# A minibinder on the strand edge of a Vibrio pilus assembly protein

The binder covered a surface built mainly of β-strands, with exposed backbone, hydrophobic side chains and a neighboring polar loop. That surface belonged to an RcpC/CpaB domain-containing Flp pilus assembly protein from Vibrio. Nothing here was measured: the structures were predicted, and every outcome came from a computed assessment of the interface.

Target sequence: MKLNLKWLAVASLLAGPAHAAYEIQTTKGFEQTSHIYTGDTIREVGSINSFQTSGEIIVSVESAHASEVFDTVKQLDVQLVLSIDRSSDTKMVVINAGDKDLLDVQQTLQSLPGVTQVSLSAKQQDRAQ

Starting binder, 64 residues: DFADLPLALEALSERDGWVHARIYHYGVPVGTGNMPRKVFERSSEKLRTDPEFIRRMRRLVLGQ

This is the structural model for those sequences.
Amino acid sequence: MKLNLKWLAVASLLAGPAHAAYEIQTTKGFEQTSHIYTGDTIREVGSINSFQTSGEIIVSVESAHASEVFDTVKQLDVQLVLSIDRSSDTKMVVINAGDKDLLDVQQTLQSLPGVTQVSLSAKQQDRAQ
Amino acid sequence: DFADLPLALEALSERDGWVHARIYHYGVPVGTGNMPRKVFERSSEKLRTDPEFIRRMRRLVLGQ
Repeated sequence: MKLNLKWLAVASLLAGPAHAAYEIQTTKGFEQTSHIYTGDTIREVGSINSFQTSGEIIVSVESAHASEVFDTVKQLDVQLVLSIDRSSDTKMVVINAGDKDLLDVQQTLQSLPGVTQVSLSAKQQDRAQ
Repeated sequence: DFADLPLALEALSERDGWVHARIYHYGVPVGTGNMPRKVFERSSEKLRTDPEFIRRMRRLVLGQ
């Protein structure tokens, strides 16, 4: 069976999906960054939606590997805010990175075994309330 | 009491300033959490008064 040229082009476009890389808002618009701090306004590359970071990071982890997340949180000297046992298999861990680089913390936690997602939280403000 | 609340926390135990709590969704237990006493108290108050906090916690606890 001959492959259609359109199908070959589609397959090529799917071969390298972009992972969560961010741009930071500057006076020139959104620019690539290797550093993100609490309060920065960021967006994922390719997204039209932006948000201001709160400094909180949410980690989804298989329960069997949760201790490695807790140990790493201590090593990074970030604050453990709370944890949720969502199910027997999954634990959610919320941390506050304080003044640390959120990208560094995210990448470190995402490298751990059993971690399925590491999300930078938006500042979900009641504004000045 | 919890049957009318989208989410509620029940303290089960506390050690070294950390509360172990059961989480209820309209009176049905859906999980547990661990948090400092002050976080427990603030969260319990906000679960009664703050719709945006309720939405955020539902997403964290239930994936909604």

Initially, the binder's third strand paired with the target through backbone hydrogen bonds, Thr32 to target Asp85 and Asn34 to target Ser83. On the binder's second helix, Leu60 rested against target Ile58, Ile84, Met92 and Val94. Each candidate was made from and compared with the reference, the best design up to that point. Replacements were always in the binder.

## The strand edge and the Gln124 loop

The first candidate, with leucine in place of Ile23 and tryptophan in place of Glu52, was strongly disfavored by the calculation. Ile23, on the second strand, had lain against target Ile84, and Glu52, on the second helix, against target Gln124. The candidate could not be placed reliably on the target, so neither replacement could be singled out.

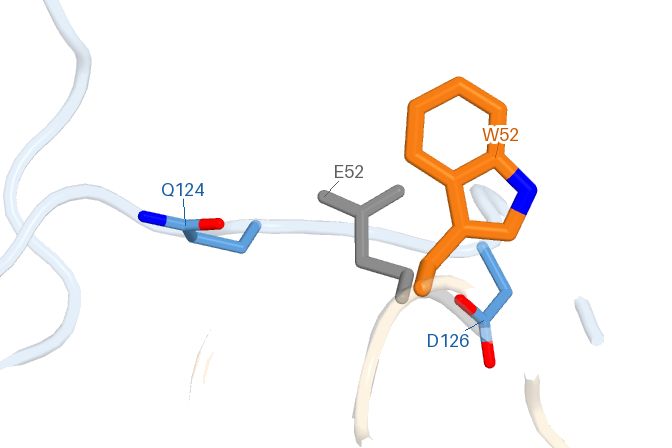
Tryptophan in place of Glu52, overlaid on the earlier pose near target Gln124 and Asp126, with the old side chain gray, the new one orange and target residues blue. Dashes in these pictures mark polar contacts in a single prediction; some don't hold up in repeat predictions, and the text doesn't count them.

Alanines in place of Gly31 and Gly33 were favored. Both third-strand glycines had only grazed the target. Ala31 remained peripheral, but Ala33 now packed against target Ile84. Its methyl group may have filled a small gap, and alanine also restrains a backbone more than glycine does. The two replacements shared the credit and entered the reference together.

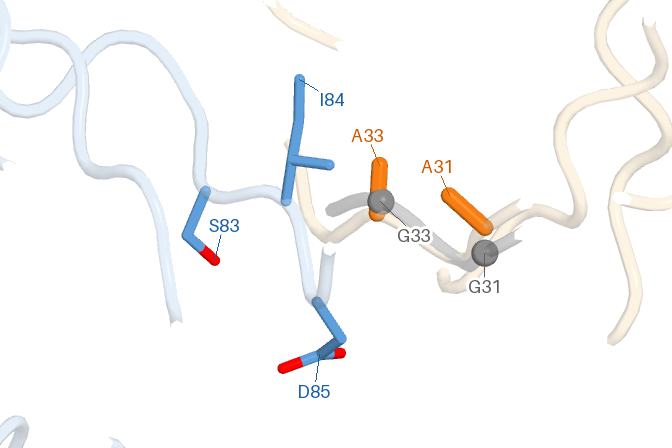
Alanines in place of Gly31 and Gly33, with target Ser83, Ile84 and Asp85.

Leucine in place of Ile23, combined with glutamate in place of Asp50, made no appreciable difference and was not kept. Leu23 met target Ile84 more lightly than isoleucine had, and the loop residue at 50 lost its faint contact with target Gln124. Tolerance of leucine here cast suspicion on Trp52 in the first candidate, although the reference had since changed.

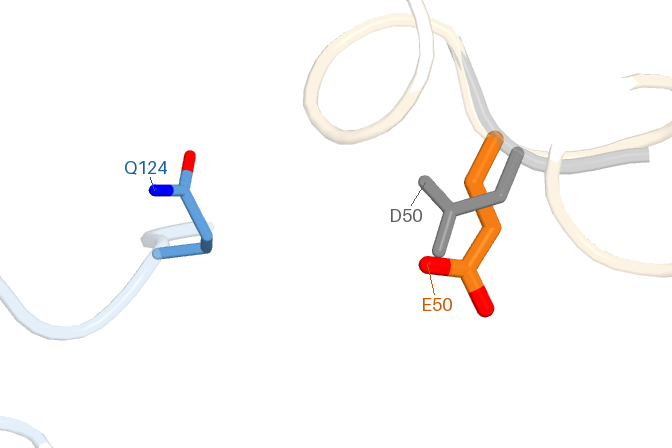
Glutamate in place of Asp50, near target Gln124.

The calculation was indifferent to phenylalanine in place of Glu52. The ring lay against target Gln124 and also reached Arg127, while binder Val61 settled onto target Ile84. However, binder Ile23 lost its packing on Ile84, and Leu60 its packing on target Met92. Gains and losses may have canceled.

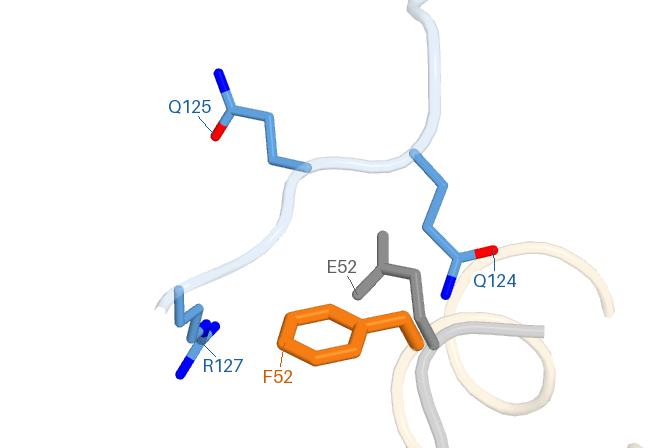
Phenylalanine in place of Glu52, with target Gln124, Gln125 and Arg127.

Glutamine in place of Asn34 came out level with the reference. It preserved the backbone pairing with target Ser83 and added hydrogen bonds to Ser83 and Asp85. Exposed polar groups already bond to water, which may explain why new partners brought no advantage.

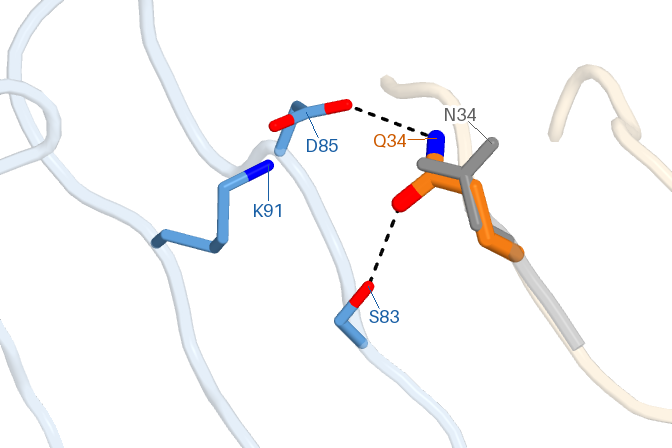
Glutamine in place of Asn34, with target Ser83, Asp85 and Lys91.

Arginine in place of Glu52 was neither favored nor disfavored. It leaned on target Gln124 as glutamate had, although binder Leu60 lost contact with target Met92. Position 52 had now accepted either charge and a phenyl ring, suggesting a loose chemical requirement. Glu52 stayed.

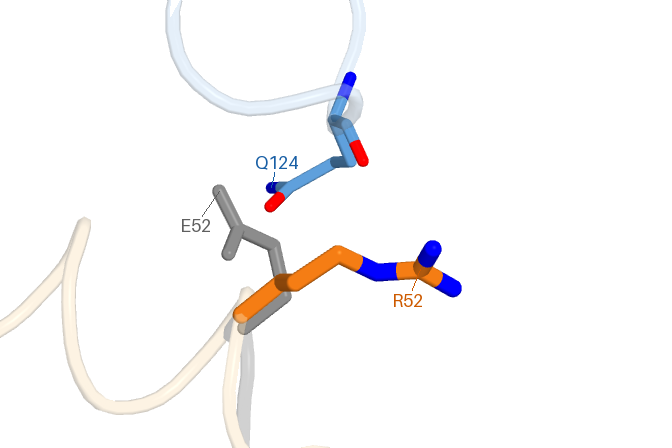
Arginine in place of Glu52, beside target Gln124.

## The hydrophobic patch under the second helix

The calculation strongly disfavored arginine in place of Leu60 together with alanine in place of Val61. Arg60 formed a salt bridge with target Glu56 and still lay on Met92 and Val94, but gave up Ile58, Ile84 and the backbone hydrogen bond to Arg86. Position 61 touched the target only lightly before and after, and binder Thr32 lost a hydrogen bond to target Asp85. A charge on this nonpolar patch was a plausible cause, though Ala61 could have contributed.

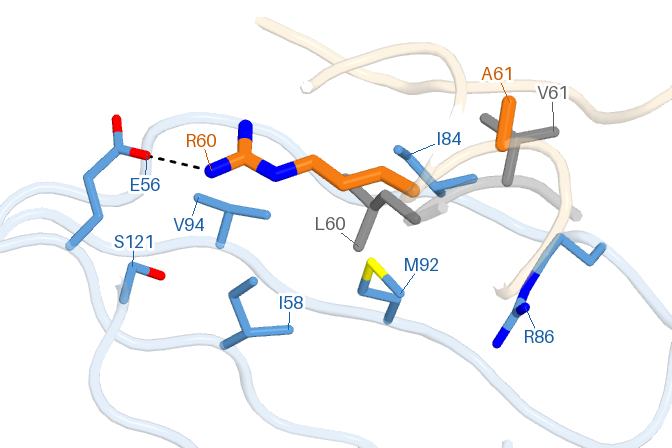
Arginine and alanine in place of Leu60 and Val61, with target Glu56, Ile58, Ile84, Arg86, Met92 and Val94.

Valine in place of Leu60, alone, was also heavily disfavored. It retained target Ile58, Ile84 and Val94 but lost Met92 and the bond to Arg86. The binder shifted, pulling Ala33 off Ile84 and bringing its Leu9, Trp18 and Pro36 against target Leu82, Phe70 and Leu80, respectively. Shorter and branched closer to the backbone, valine apparently could not hold the original arrangement.

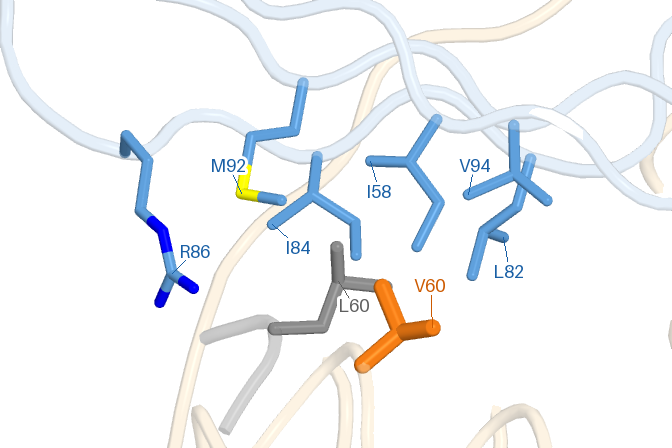
Valine in place of Leu60, with target Ile58, Ile84, Met92 and Val94.

Phenylalanine in place of Leu60 fell far behind the reference. The ring kept target Ile58 and Met92 but lost Ile84, Val94 and the Arg86 bond, and binder Ile23 came away from Ile84. A larger, flat side chain seemed a poor match for the patch despite being hydrophobic.

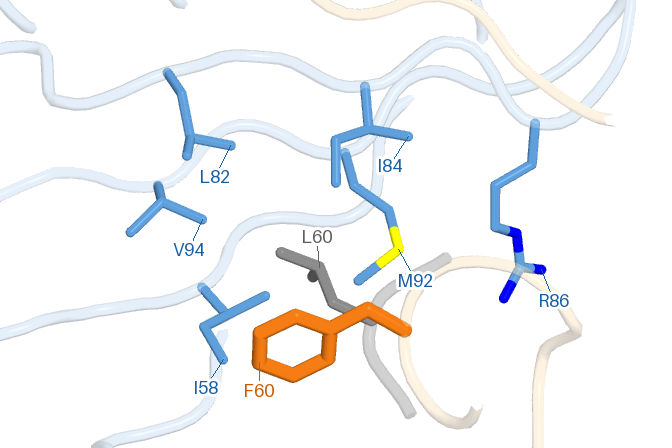
Phenylalanine in place of Leu60, with target Ile58, Ile84, Met92 and Val94.

Alanine in place of Leu60 was likewise disfavored by a wide margin. The backbone bond to target Arg86 survived, but the methyl group reached only Met92, and binder Ile23 again left Ile84. That bond was evidently not enough, and leucine's shape probably mattered because it spanned the whole patch. The reference kept Leu60.

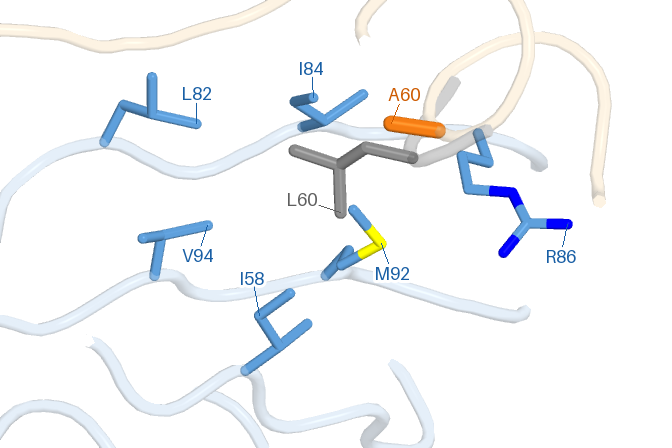
Alanine in place of Leu60, with target Ile58, Ile84, Arg86, Met92 and Val94.

## The binder's sheet and flanking helices

Threonine in place of Ile23, with glutamate in place of Ala33, was sharply disfavored. Both original residues had packed on target Ile84, and the candidate had no dependable bound arrangement. Surrounding that nonpolar side chain with a hydroxyl and a charge may have been costly, but their effects could not be separated.

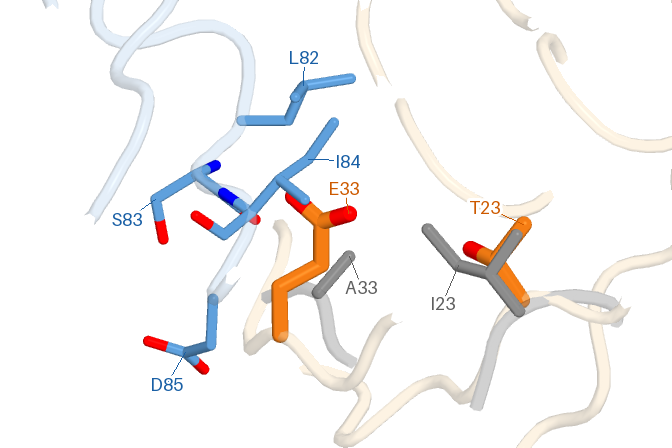
Threonine and glutamate in place of Ile23 and Ala33, overlaid on the earlier pose beside target Leu82, Ser83, Ile84 and Asp85.

The calculation came down heavily against tryptophan in place of Asn34 plus asparagine in place of Val61. Asn34 had paired with target Ser83, while Val61 had brushed Ile84 and Arg86. The predicted placement was too uncertain to show whether the bulky ring or the polar helix residue was responsible.

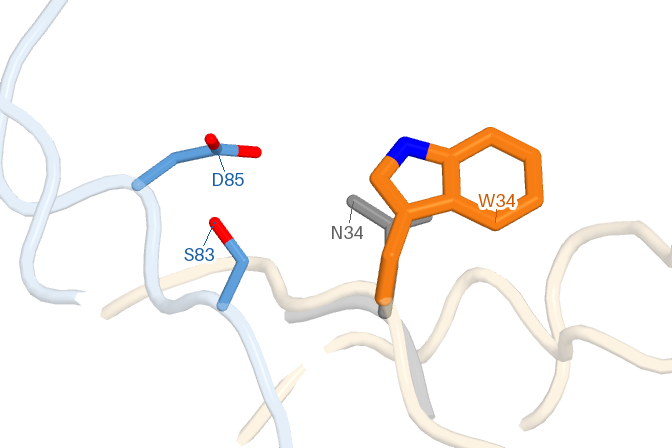
Tryptophan in place of Asn34, near target Ser83 and Asp85.

Threonine in place of Ser44 and glutamine in place of Arg56 left the assessment essentially unchanged, and neither was retained. Position 44, on the first helix, made no stable target contact with either side chain. Arg56 had made none either, and Gln56 merely skimmed target Ala122 and Gln124, consistent with so little effect.

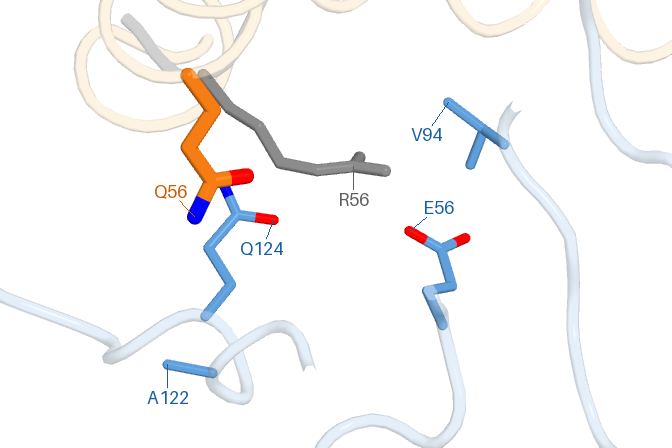
Glutamine in place of binder Arg56, with target Glu56, Val94, Ala122 and Gln124.

Phenylalanines in place of both Asn34 and Leu60 were strongly disfavored. The originals had supplied pairing with target Ser83 and coverage of the hydrophobic patch, and no trustworthy complex emerged after the change. Phe60 had already been very costly alone, so this said little about Phe34.

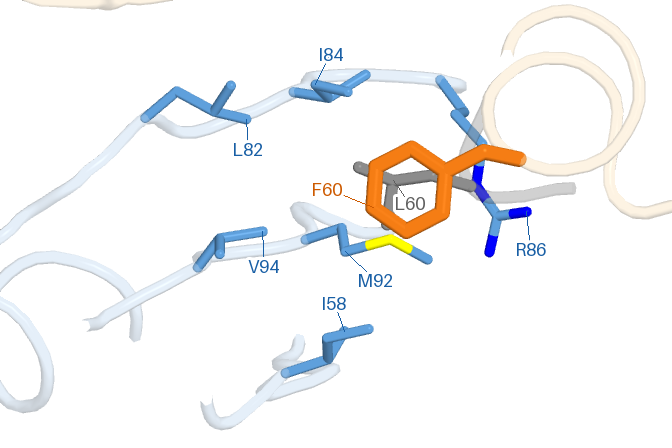
Phenylalanine in place of Leu60, with target Ile58, Ile84, Met92 and Val94.

## The helices beside Leu82 and Ile84

A candidate with alanine in place of Val39 and tryptophan in place of Val61 was disfavored by a large margin. Ala39, on the first helix, lost valine's light contact with target Val81 and Leu82. Trp61 pressed onto target Ile84 and binder Ala31 onto target Arg86, but binder Ile23 and Ala33 left Ile84, and Thr32 lost a hydrogen bond to target Asp85. The large ring may have displaced its neighbors, or the smaller Ala39 may have loosened the fold.

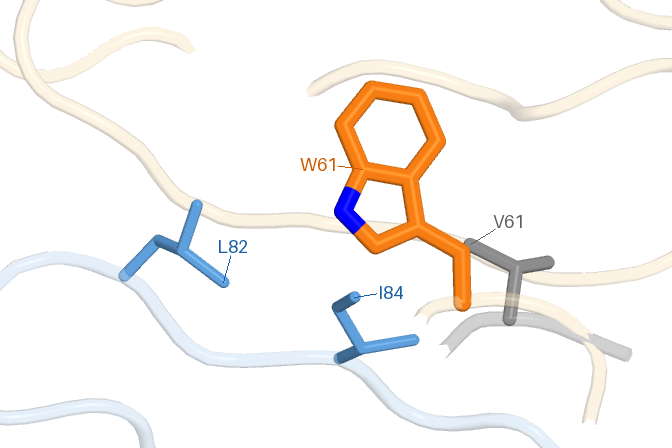
Tryptophan in place of Val61, with target Leu82 and Ile84.

The calculation favored phenylalanine in place of Met57, and this candidate became the reference. Methionine had just touched target Ile84, and the ring made similarly light contact with Leu82 and Ile84, too little to explain the gain. Binder Arg56, however, acquired a hydrogen bond to the backbone of target Lys123. The stiffer side chain may have helped seat the second helix.

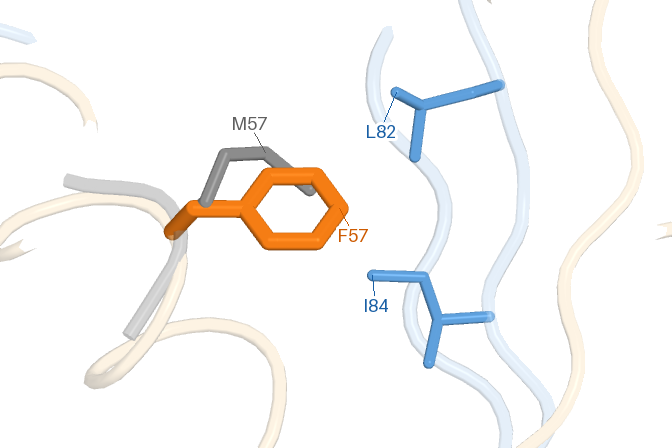
Phenylalanine in place of Met57, with target Leu82 and Ile84.

Tryptophan in place of Val61, now without Ala39, was disfavored. Like valine in this reference, it hydrogen-bonded through its backbone to target Arg86, but binder Arg59 and Leu60 lost their equivalent bonds. Binder Arg56 traded the Lys123 bond for a salt bridge with target Glu56, and binder Asn34 gained bonds to target Ser83 and Asp85. These additions did not compensate, perhaps because the ring disturbed the helix end.

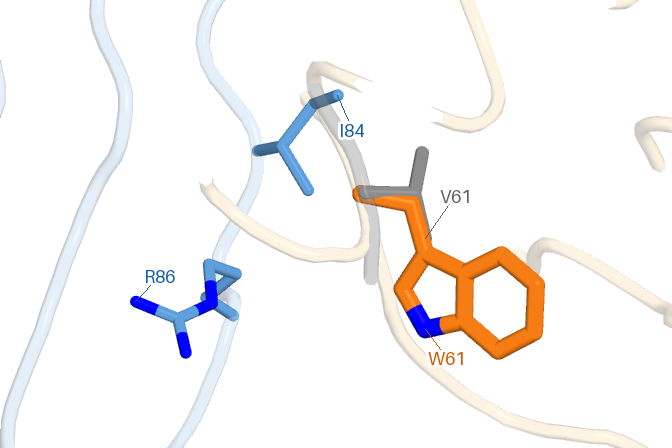
Tryptophan in place of Val61, with target Ile84 and Arg86.

## The interface as a whole

The best design carried Ala31, Ala33 and Phe57. The calculation favored it strongly over the starting binder and predicted its interface with confidence.

Final binder: DFADLPLALEALSERDGWVHARIYHYGVPVATANMPRKVFERSSEKLRTDPEFIRRFRRLVLGQ

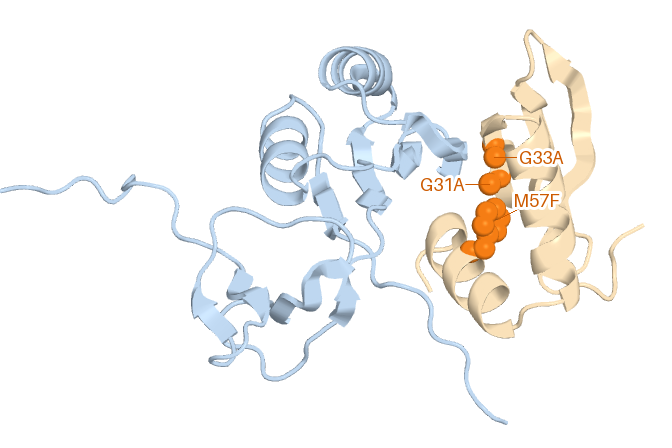
The final complex, with the target pale blue, the binder pale orange and side chains that differ from the start as orange spheres.

The predictions favored a binder whose strand paired with target Ser83 and Asp85 through positions 34 and 32, with alanines at 31 and 33. Above all, they favored leucine at 60, spanning target Ile58, Ile84, Met92 and Val94, supported by phenylalanine at 57. Position 61 suited valine better than tryptophan, in a helix end that offered its backbone to target Arg86. Isoleucine or leucine served at 23, while binder Trp18 and Met35, never varied, covered target Leu80 and Leu82.

Binder positions 50, 52 and 56, facing the target's Ala122–Gln124 loop, tolerated several replacements without benefiting, though tryptophan at 52 remained suspect. The predictions argued against smaller or aromatic residues at 60 and, less certainly, against polar or charged groups around target Ile84. Extra hydrogen bonds and salt bridges did not make up for disturbed packing.